# Fitting a nanobody to a VapC toxin

A surface that mixes hydrophobic side chains with exposed backbone poses a double problem: a binder must cover the nonpolar patches while giving buried polar groups hydrogen-bond partners. Here that surface belongs to a VapC family toxin from a type II toxin-antitoxin system of Cyanophyceae, and the binder is a nanobody. All structures and outcomes below are a model's predictions, not laboratory measurements.

Target sequence: MSYVTTWCVITEACHILLKRTGTNAQQTFIHSLEIGAFEVFDLKVQDGKRISELMNQYSSLPMDLADASLIILAEHLGHGRILSVPAIKINHSVKRQKEE

Starting nanobody: QVQLVESGGGLVQAGGSLRLSCAASGSLDNPYSMGWYRQAPGKQRELVATIKSSGSIEYADSVKGRFTISRDNAKNTVYLQMNSLKPEDTAVYYCRHVLIGRYAVIIYWGQGTQVTVSS

In silico complex, binder last:
């Protein structure tokens, strides 16, 4: 099993950690990226059209950029893109540990 | 913890058929996609077939018309029916599931099952 996220999700997590917990929690979270706790997928400018479509389709939720970015990642993986290595260790999902 | 286990591989003569199965051991939420990949010796792992939760299916050009992917929702199992097998289909076949979690995409791989097609 491996975990892949996006810089959009990481930015949201960092914002919450800094606001609610402080600089140390944010730095600890960033260190987890450095040691390879999960892989990070880069969005491209070309994804902008699809992101806008998703936000319109799910406007009742609503869907923010971080949510849309994970769907974009899953769509790229669904077209045969292979991301390798199992996650070595992850402190729960980012959702459960937003304040970490 | 979820583990994916492939079965149904083996040795078969060219022109023959095999059916691969992939079962999840454990509770697995509705995956975004499930698929089959293969890796021949000395080559990179490549897509064979995928099926999305929407029902959308994709095949590699090299297997189109010969292979069929399907799922059994009641058994939480995905299948690959391989017909008209050729020696170039010889590879280890891997099952993959992709889930969209709240803060990450989660990727599960099986351990693989060997398919050998003799001429």
């Amino acid at each position: 099993m491996s975990y892949v996220t996006t810089w959009c999700v990481i930015t949201e997590a960092c914002h919450i950690l800094l606001k609610r917990t402080g600089t140390n929690a944010q730095q600890t979270f960033i260190h987890s990226l450095e040691i390879g706790a999960f892989e990070v997928f880069d969005l491209k400018v070309q994804d902008g059209k699809r992101i806008s479509e998703l936000m319109n389709q799910y406007s009742s939720l609503p869907m923010d950029l971080a949510d849309a970015s994970l769907i974009i990642l899953a769509e790229h993986l669904g077209h045969g893109r292979i991301l390798s290595v199992p996650a070595i260790k992850i402190n729960h999902s980012v959702k459960r540990q937003k304040e970490e | 913890q979820v583990q994916l286990v492939e079965s149904g591989g083996g040795l078969v003569q060219a022109g023959g058929s095999l059916r691969l199965s992939c079962a999840a051991s454990g509770s697995l939420d509705n995956p975004y996609s499930m698929g089959w990949y293969r890796q021949a010796p000395g080559k990179q792992r490549e897509l064979v077939a995928t099926i999305k939760s929407s029902g959308s299916i994709e095949y590699a050009d090299s297997v189109k018309g010969r292979f069929t992917i399907s799922r059994d929702n009641a058994k939480n199992t995905v299948y690959l029916q391989m017909n008209s097998l050729k020696p170039e289909d010889t590879a280890v076949y891997y099952c993959r599931h992709v889930l969209i979690g709240r803060y990450a995409v989660i990727i599960y791989w099986g351990q693989g099952t060997q398919v050998t097609v003799s001429s």

Numbering is sequential along each chain rather than by an antibody scheme. Initially, the binder's CDR3 loop hydrogen-bonds to the target's S2–T5 strand and covers the helix carrying L70, A74 and L77. Each mutant is compared with its parent, the best design so far. Substitutions are always in the binder.

## A to L at position 104, I to H at 106, I to V at 107

What happens when the CDR3 segment beside the target's strand is altered? The predicted effect is strongly negative. In the parent, A104 and I106 lie against target Y3, while I107 pairs its backbone with target S2 and touches L77. The mutant yields no reliable pose, so the responsible substitution is unknown.

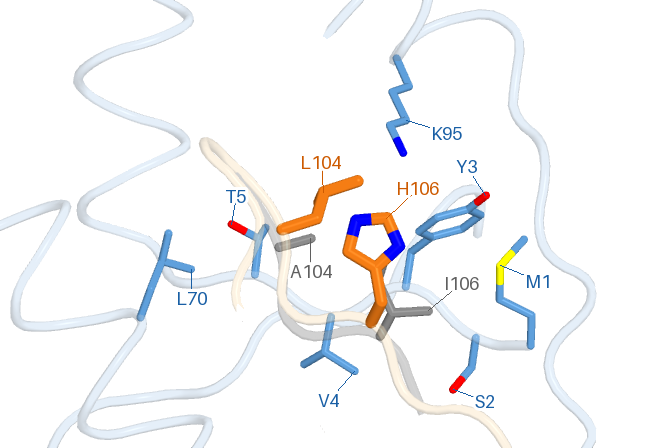
A to L at position 104 and I to H at 106 near target M1–T5, with old side chains gray, new ones orange and target residues blue. Dashes in these pictures mark polar contacts in a single prediction; the text goes by what most predictions agree on, which may be fewer bonds.

## Y to W at position 103, A to F at 104

How do larger aromatics fare in CDR3? They are predicted to improve binding greatly, and this mutant becomes the parent. W103 keeps the backbone hydrogen bond to target T5 but trades V94 for V9, A13 and F29. Where alanine reached only target Y3, F104 adds T5, F29 and F38. Together the rings probably bury more hydrophobic surface.

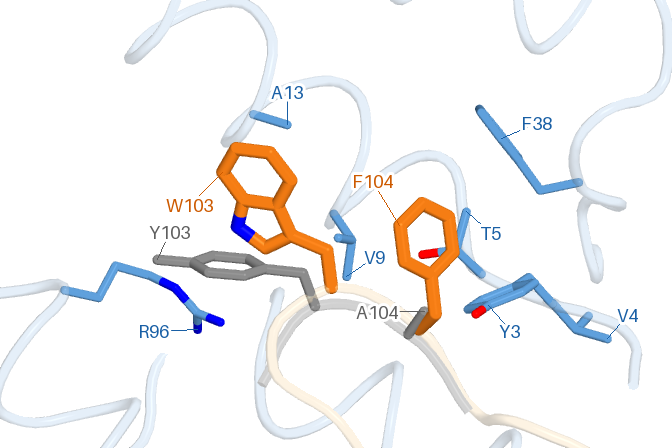
Y to W at position 103 and A to F at 104 near target Y3, V9, A13 and F38, with the old binder overlaid on the new pose.

## Y to F at position 32, V to G at 105, I to L at 107

Can one CDR1 and two CDR3 side chains change together? The calculation strongly disfavors this, and finds no dependable pose. The parent's Y32 hydrogen-bonds to target G80, while V105 and I107 pair with the target's strand and touch its L77. Glycine removes a hydrophobic side chain and favors strands less, a plausible but unisolated cause.

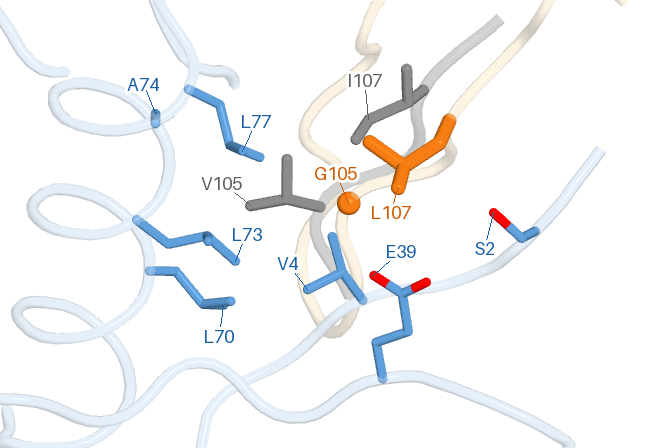
V to G at position 105 and I to L at 107 near target S2, V4, L73 and L77.

## K to T at position 52, G to W at 101

What follows from shortening a CDR2 residue and enlarging a CDR3 one? The pair is predicted to be neutral, and the parent stays. T52 loses lysine's hydrogen bonds to the backbone of target G78 and H79, but binder S33 gains one to G78, perhaps compensating. Glycine at 101 only grazed target L70, and tryptophan finds no lasting partner.

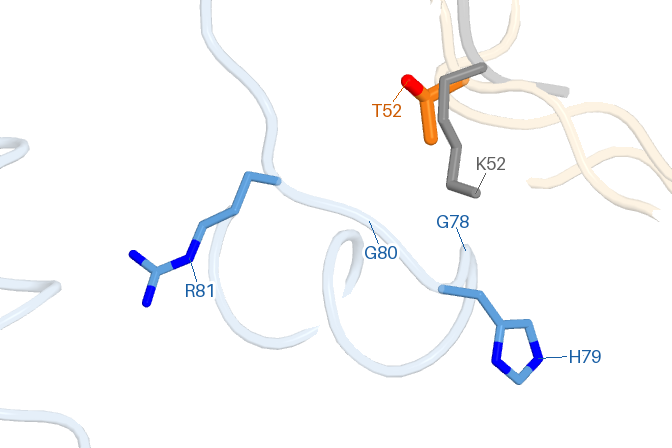
K to T at position 52 beside target G78–R81.

## S to R at position 33, S to V at 54, I to Y at 107

Is there room for a larger residue in each CDR? The combination is predicted to be very damaging. R33 gains a hydrogen bond to target G78, V54 remains peripheral, and Y107 keeps the strand pairing while touching more of the strand. However, binder Y32, Y37 and K52 lose hydrogen bonds to the target's G78–G80 loop, which may outweigh those gains.

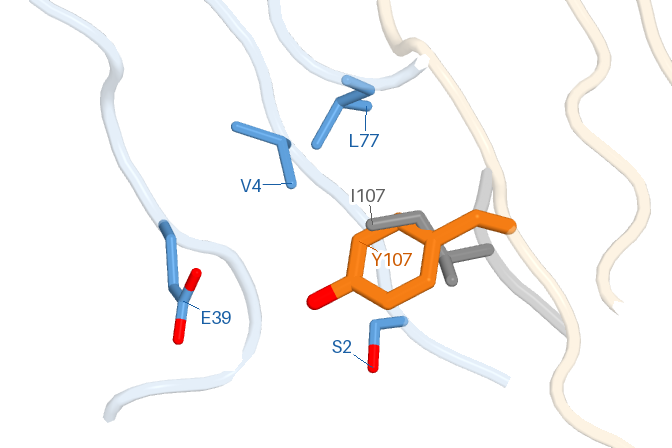
I to Y at position 107 near target S2, V4 and L77.

## S to D at position 54, V to L at 98, I to L at 100

What do an acid in CDR2 and two leucines in CDR3 do? They are predicted to be beneficial, and all three carry forward. Serine only brushed target L83, whereas D54 hydrogen-bonds to its backbone and touches I82. L98 retains target L77, and L100 moves from A74 to P86 and K89. The broader grip on this target loop may offset the loss of binder Y32's bond to G80.

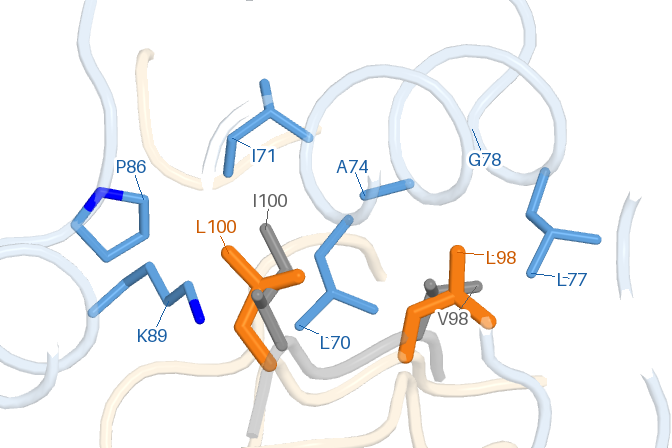
I to L at position 100 and V to L at 98 near target L77, P86 and K89.

## N to S at position 30, L to D at 99

Do these peripheral CDR1 and CDR3 positions matter? The substitutions are predicted to be tolerated, with no gain, so the parent stays. S30 meets target K89 where asparagine skimmed I88. Neither residue at 99 holds a steady contact, which probably lets the charge sit harmlessly.

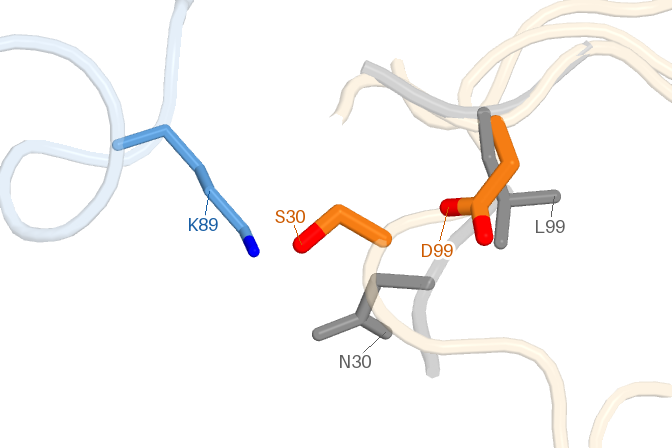
N to S at position 30 and L to D at 99 with target K89, the old binder overlaid on the new pose.

## L to T at position 98, I to Y at 106

How does CDR3 respond to added hydroxyl groups? They are predicted to impair binding severely. T98 loses leucine's contact with target L77, and Y106 keeps Y3 but gives up M1. Since the similarly sized valine reached L77 earlier, threonine's polarity may matter more than its length.

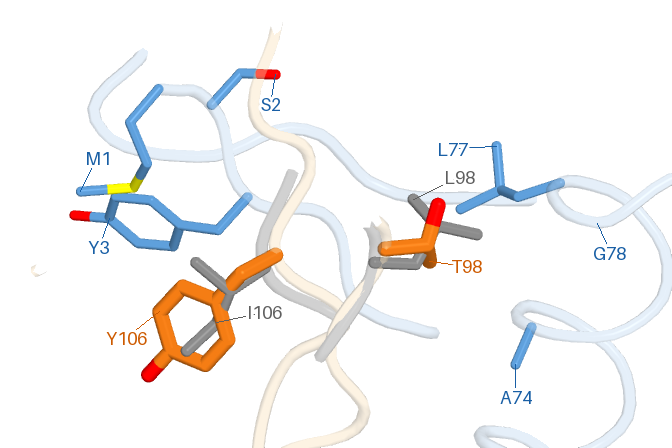
I to Y at position 106 and L to T at 98 near target M1, Y3 and L77.

## G to E at position 101, W to L at 103

What if CDR3 gains an acid and exchanges a ring for leucine? The predicted effect is heavily negative. E101, like glycine, hardly meets the target. L103 retains the backbone bond to target T5 and touches V9, but loses A13 and F29, suggesting that it underfills this patch.

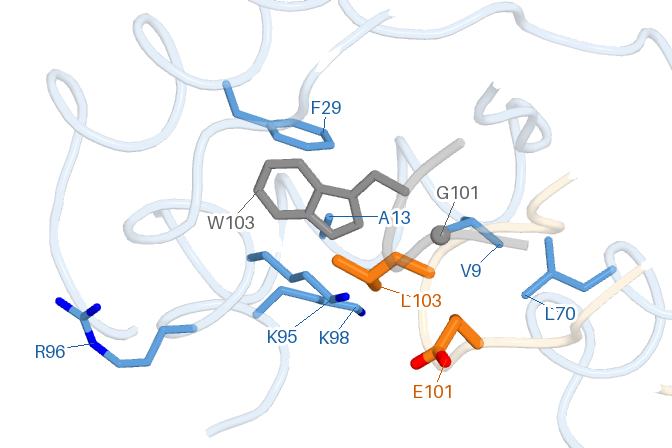
W to L at position 103 and G to E at 101 near target V9, A13, F29 and L70.

## Y to D at position 32, G to Y at 101

How does the interface take a charge in CDR1 and a ring in CDR3? The calculation disfavors the pair. D32 forms a salt bridge with target K89 but abandons A74, I82 and P86, while Y101 makes no steady contact. An exposed ion pair probably cannot repay the lost packing.

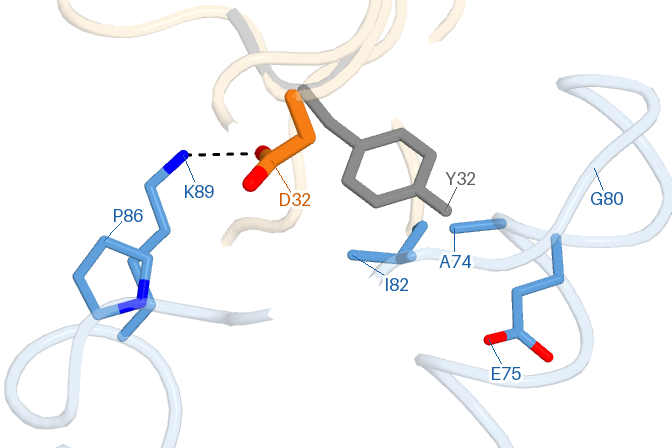
Y to D at position 32 near target A74, I82, P86 and K89.

## L to K at position 98, L to M at 100, R to S at 102

Can a positive charge move along CDR3? This mutant is predicted to be highly deleterious, and its pose is uncertain. Removing R102 ends a close approach to the like-charged target R96, but K98 puts a charge where leucine met target L77, which could be costly. Whether M100 retains target P86 and K89 is unknown.

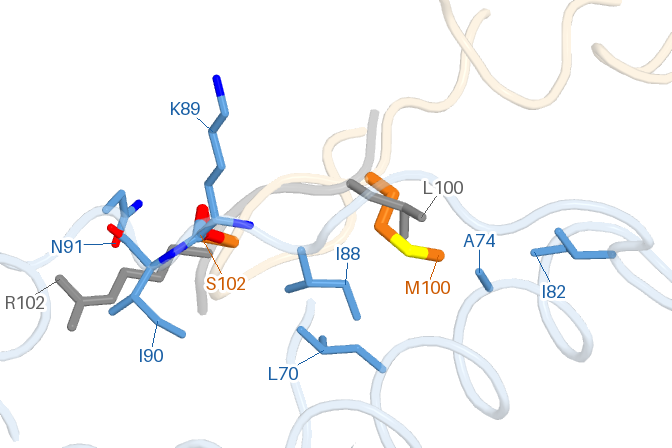
R to S at position 102 and L to M at 100 near target I88–N91.

## Y to N at position 32, S to L at 53

Can CDR1 become more polar while CDR2 becomes less so? The exchange is predicted to impair binding. L53 rests on target I82, which serine only grazed, but N32 loses all of tyrosine's packing. Binder K52 also releases target G78, so the new contact seems too small a return.

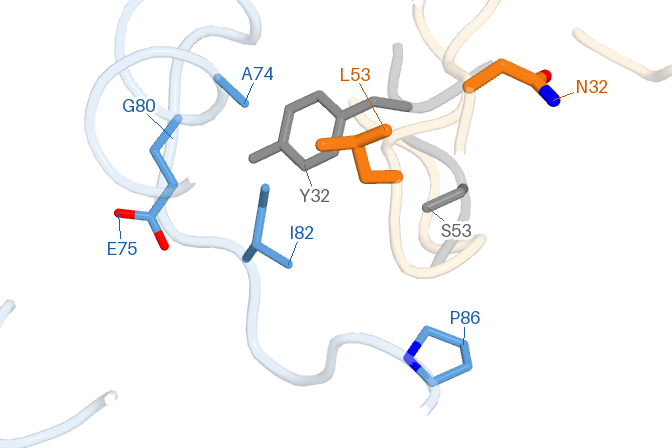
Y to N at position 32 and S to L at 53 near target A74, I82 and P86.

## W to I at position 103, F to L at 104

How do aliphatic residues compare with the CDR3 rings? They are predicted to be damaging. I103 keeps its backbone bond but leaves target V9, A13 and F29 for V94, Q97 and K98. L104 retains only target Y3. Hydrophobicity alone appears insufficient without the rings' size and shape.

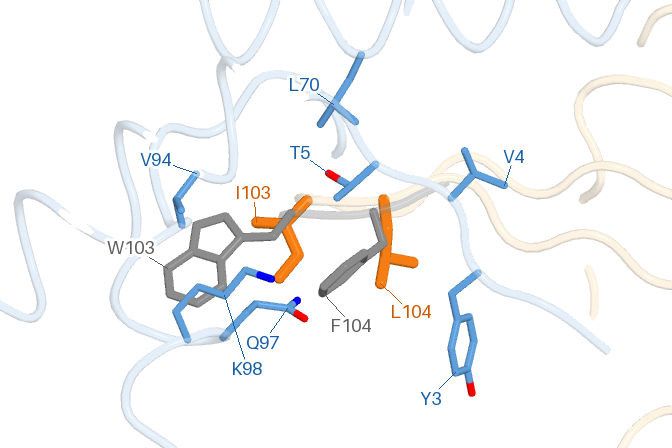
W to I at position 103 and F to L at 104 near target Y3, V94, Q97 and K98.

## D to F at position 29, E to Q at 58

What comes of removing acids from CDR1 and CDR2? The change is predicted to be advantageous, giving a new parent. Glutamate scarcely reached target H79, whereas Q58 lies against it and hydrogen-bonds to its backbone, plausibly because an amide can donate as well as accept. Binder F29 only brushes target N91, where aspartate had no partner, and binder Y32 gains a bond to A74's backbone.

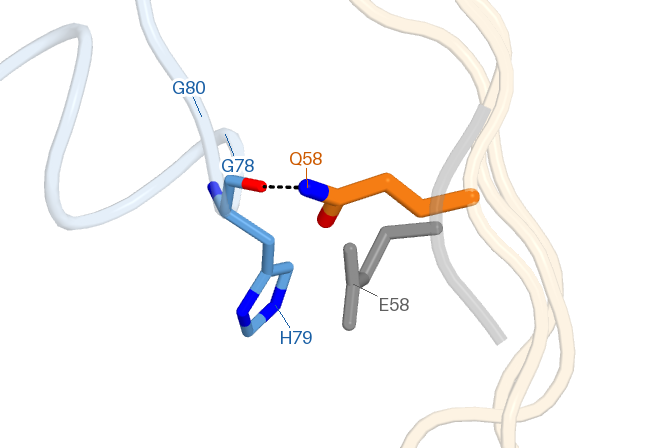
E to Q at position 58 beside target G78, H79 and G80.

## F to L at position 29, Y to S at 32, G to S at 101

What happens when CDR1 loses its rings and CDR3 gains a serine? The predicted effect is negative. Positions 29 and 101 have little contact before or after. S32 loses the hydrogen bond to target A74 and the packing against A74, I82 and I88, making it the likeliest cause.

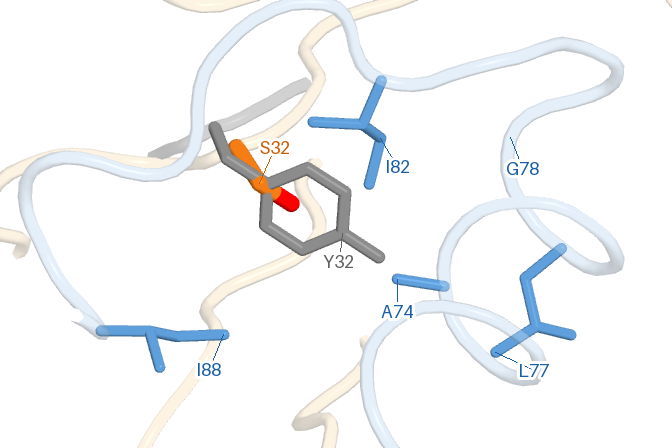
Y to S at position 32 near target A74, I82 and I88.

## Y to F at position 32, D to W at 54, L to E at 99

How does redistributing polar groups across the CDRs fare? It is predicted to be deleterious. Without a hydroxyl, F32 touches target A74 but cannot hydrogen-bond to it. W54 trades the bond to target L83 for contact with I82, and E99 loses the contact leucine now makes with N91. Each loss could contribute.

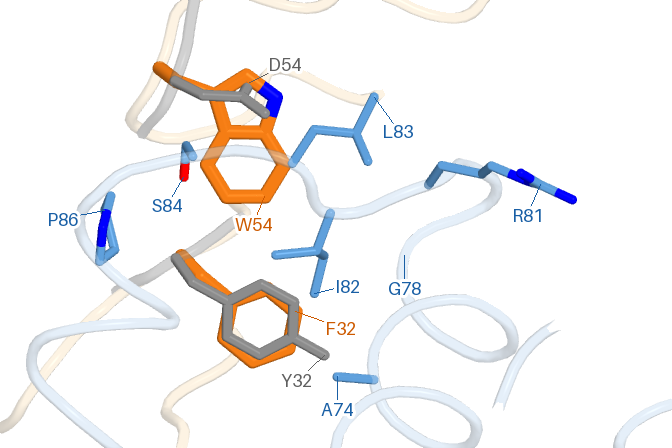
Y to F at position 32 and D to W at 54 near target A74, I82 and L83.

## D to E at position 54, G to N at 101, F to I at 104

What if the CDR2 acid lengthens while CDR3 is reshaped? The calculation disfavors this sharply. E54 touches target L83 without the hydrogen bond, and N101 stays marginal. I104 keeps target Y3 and adds V4 but loses T5, F29, F38 and K98. Binder W103 also loses target F29, hinting that the rings support each other.

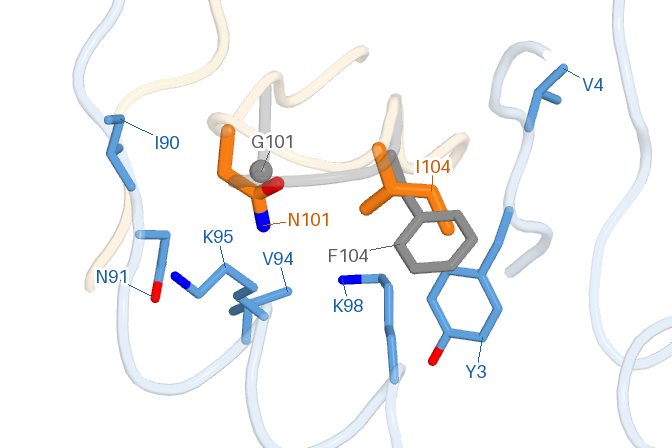
F to I at position 104 and G to N at 101 near target Y3, V4 and I90.

## F to I at position 29, Y to W at 32

Does CDR1 accept other hydrophobic shapes? These are predicted to impair binding. I29 drops a faint contact with target N91. W32 still covers target A74 and I82 but loses I88 and the hydrogen bond, suggesting that tyrosine's particular geometry matters.

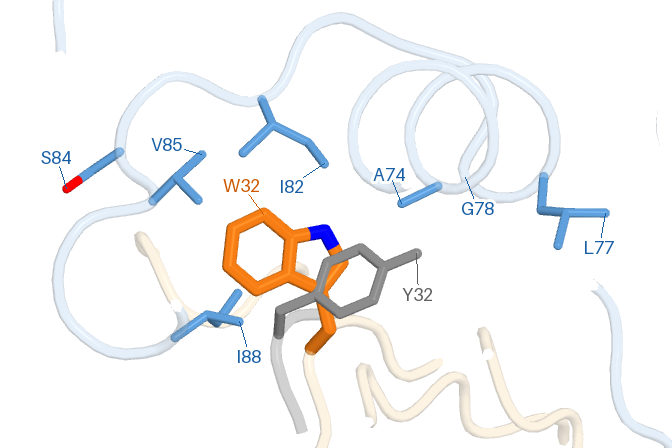
Y to W at position 32 near target A74, I82 and I88.

## R to L at position 96, R to M at 102

What follows from making the CDR3 arginines nonpolar? The mutant is predicted to be severely damaging. M102 removes a like-charge approach to target K95, but L96 loses arginine's hydrogen bond to the backbone of target L77. The pose shifts, and binder Y32 and Y37 lose their bonds to target A74 and H79. Binder R96 may therefore help position the nanobody.

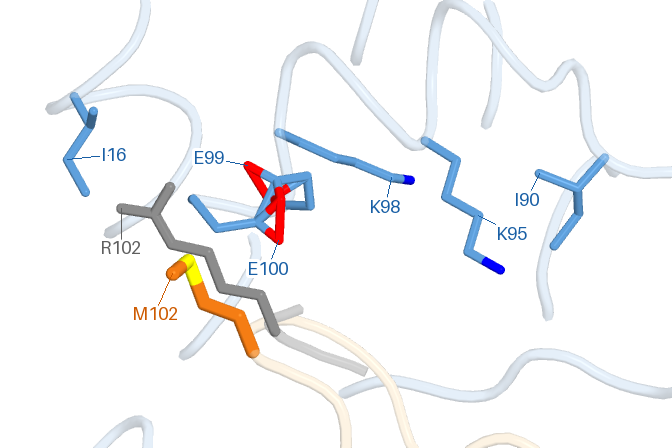
R to M at position 102 near target I90, K95 and K98.

## What this target wants from a binder

The best design carries F29, D54, Q58, L98, L100, W103 and F104. It has a confidently modelled interface and is predicted to bind far better than the start.

Final nanobody: QVQLVESGGGLVQAGGSLRLSCAASGSLFNPYSMGWYRQAPGKQRELVATIKSDGSIQYADSVKGRFTISRDNAKNTVYLQMNSLKPEDTAVYYCRHLLLGRWFVIIYWGQGTQVTVSS

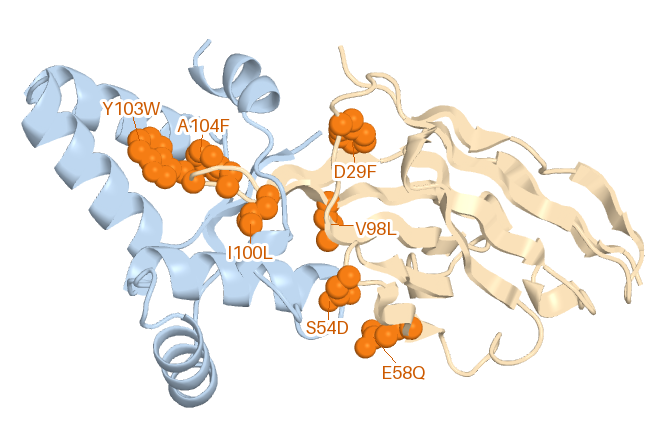
The final complex, with the target pale blue, the binder pale orange and side chains differing from the start as orange spheres.

Because substitutions come in groups, individual roles remain inferences. The predictions favor a CDR3 that pairs with the target's S2–T5 strand and carries large aromatics at 103 and 104, against target Y3, V9, A13, F29 and F38. They favor aliphatic residues at binder positions 98, 100 and 105–107, covering target M1, L70 and L77.

Around this core, they favor side chains that hydrogen-bond to the target's backbone: binder Y32 to A74, R96 to L77, Q58 to H79 and D54 to L83. Binder positions 52, 99 and 101 can accept some change.

The calculation disfavors mutants that shrink the CDR3 rings, put polar residues at 98, disturb positions 105–107, or replace binder Y32 or R96.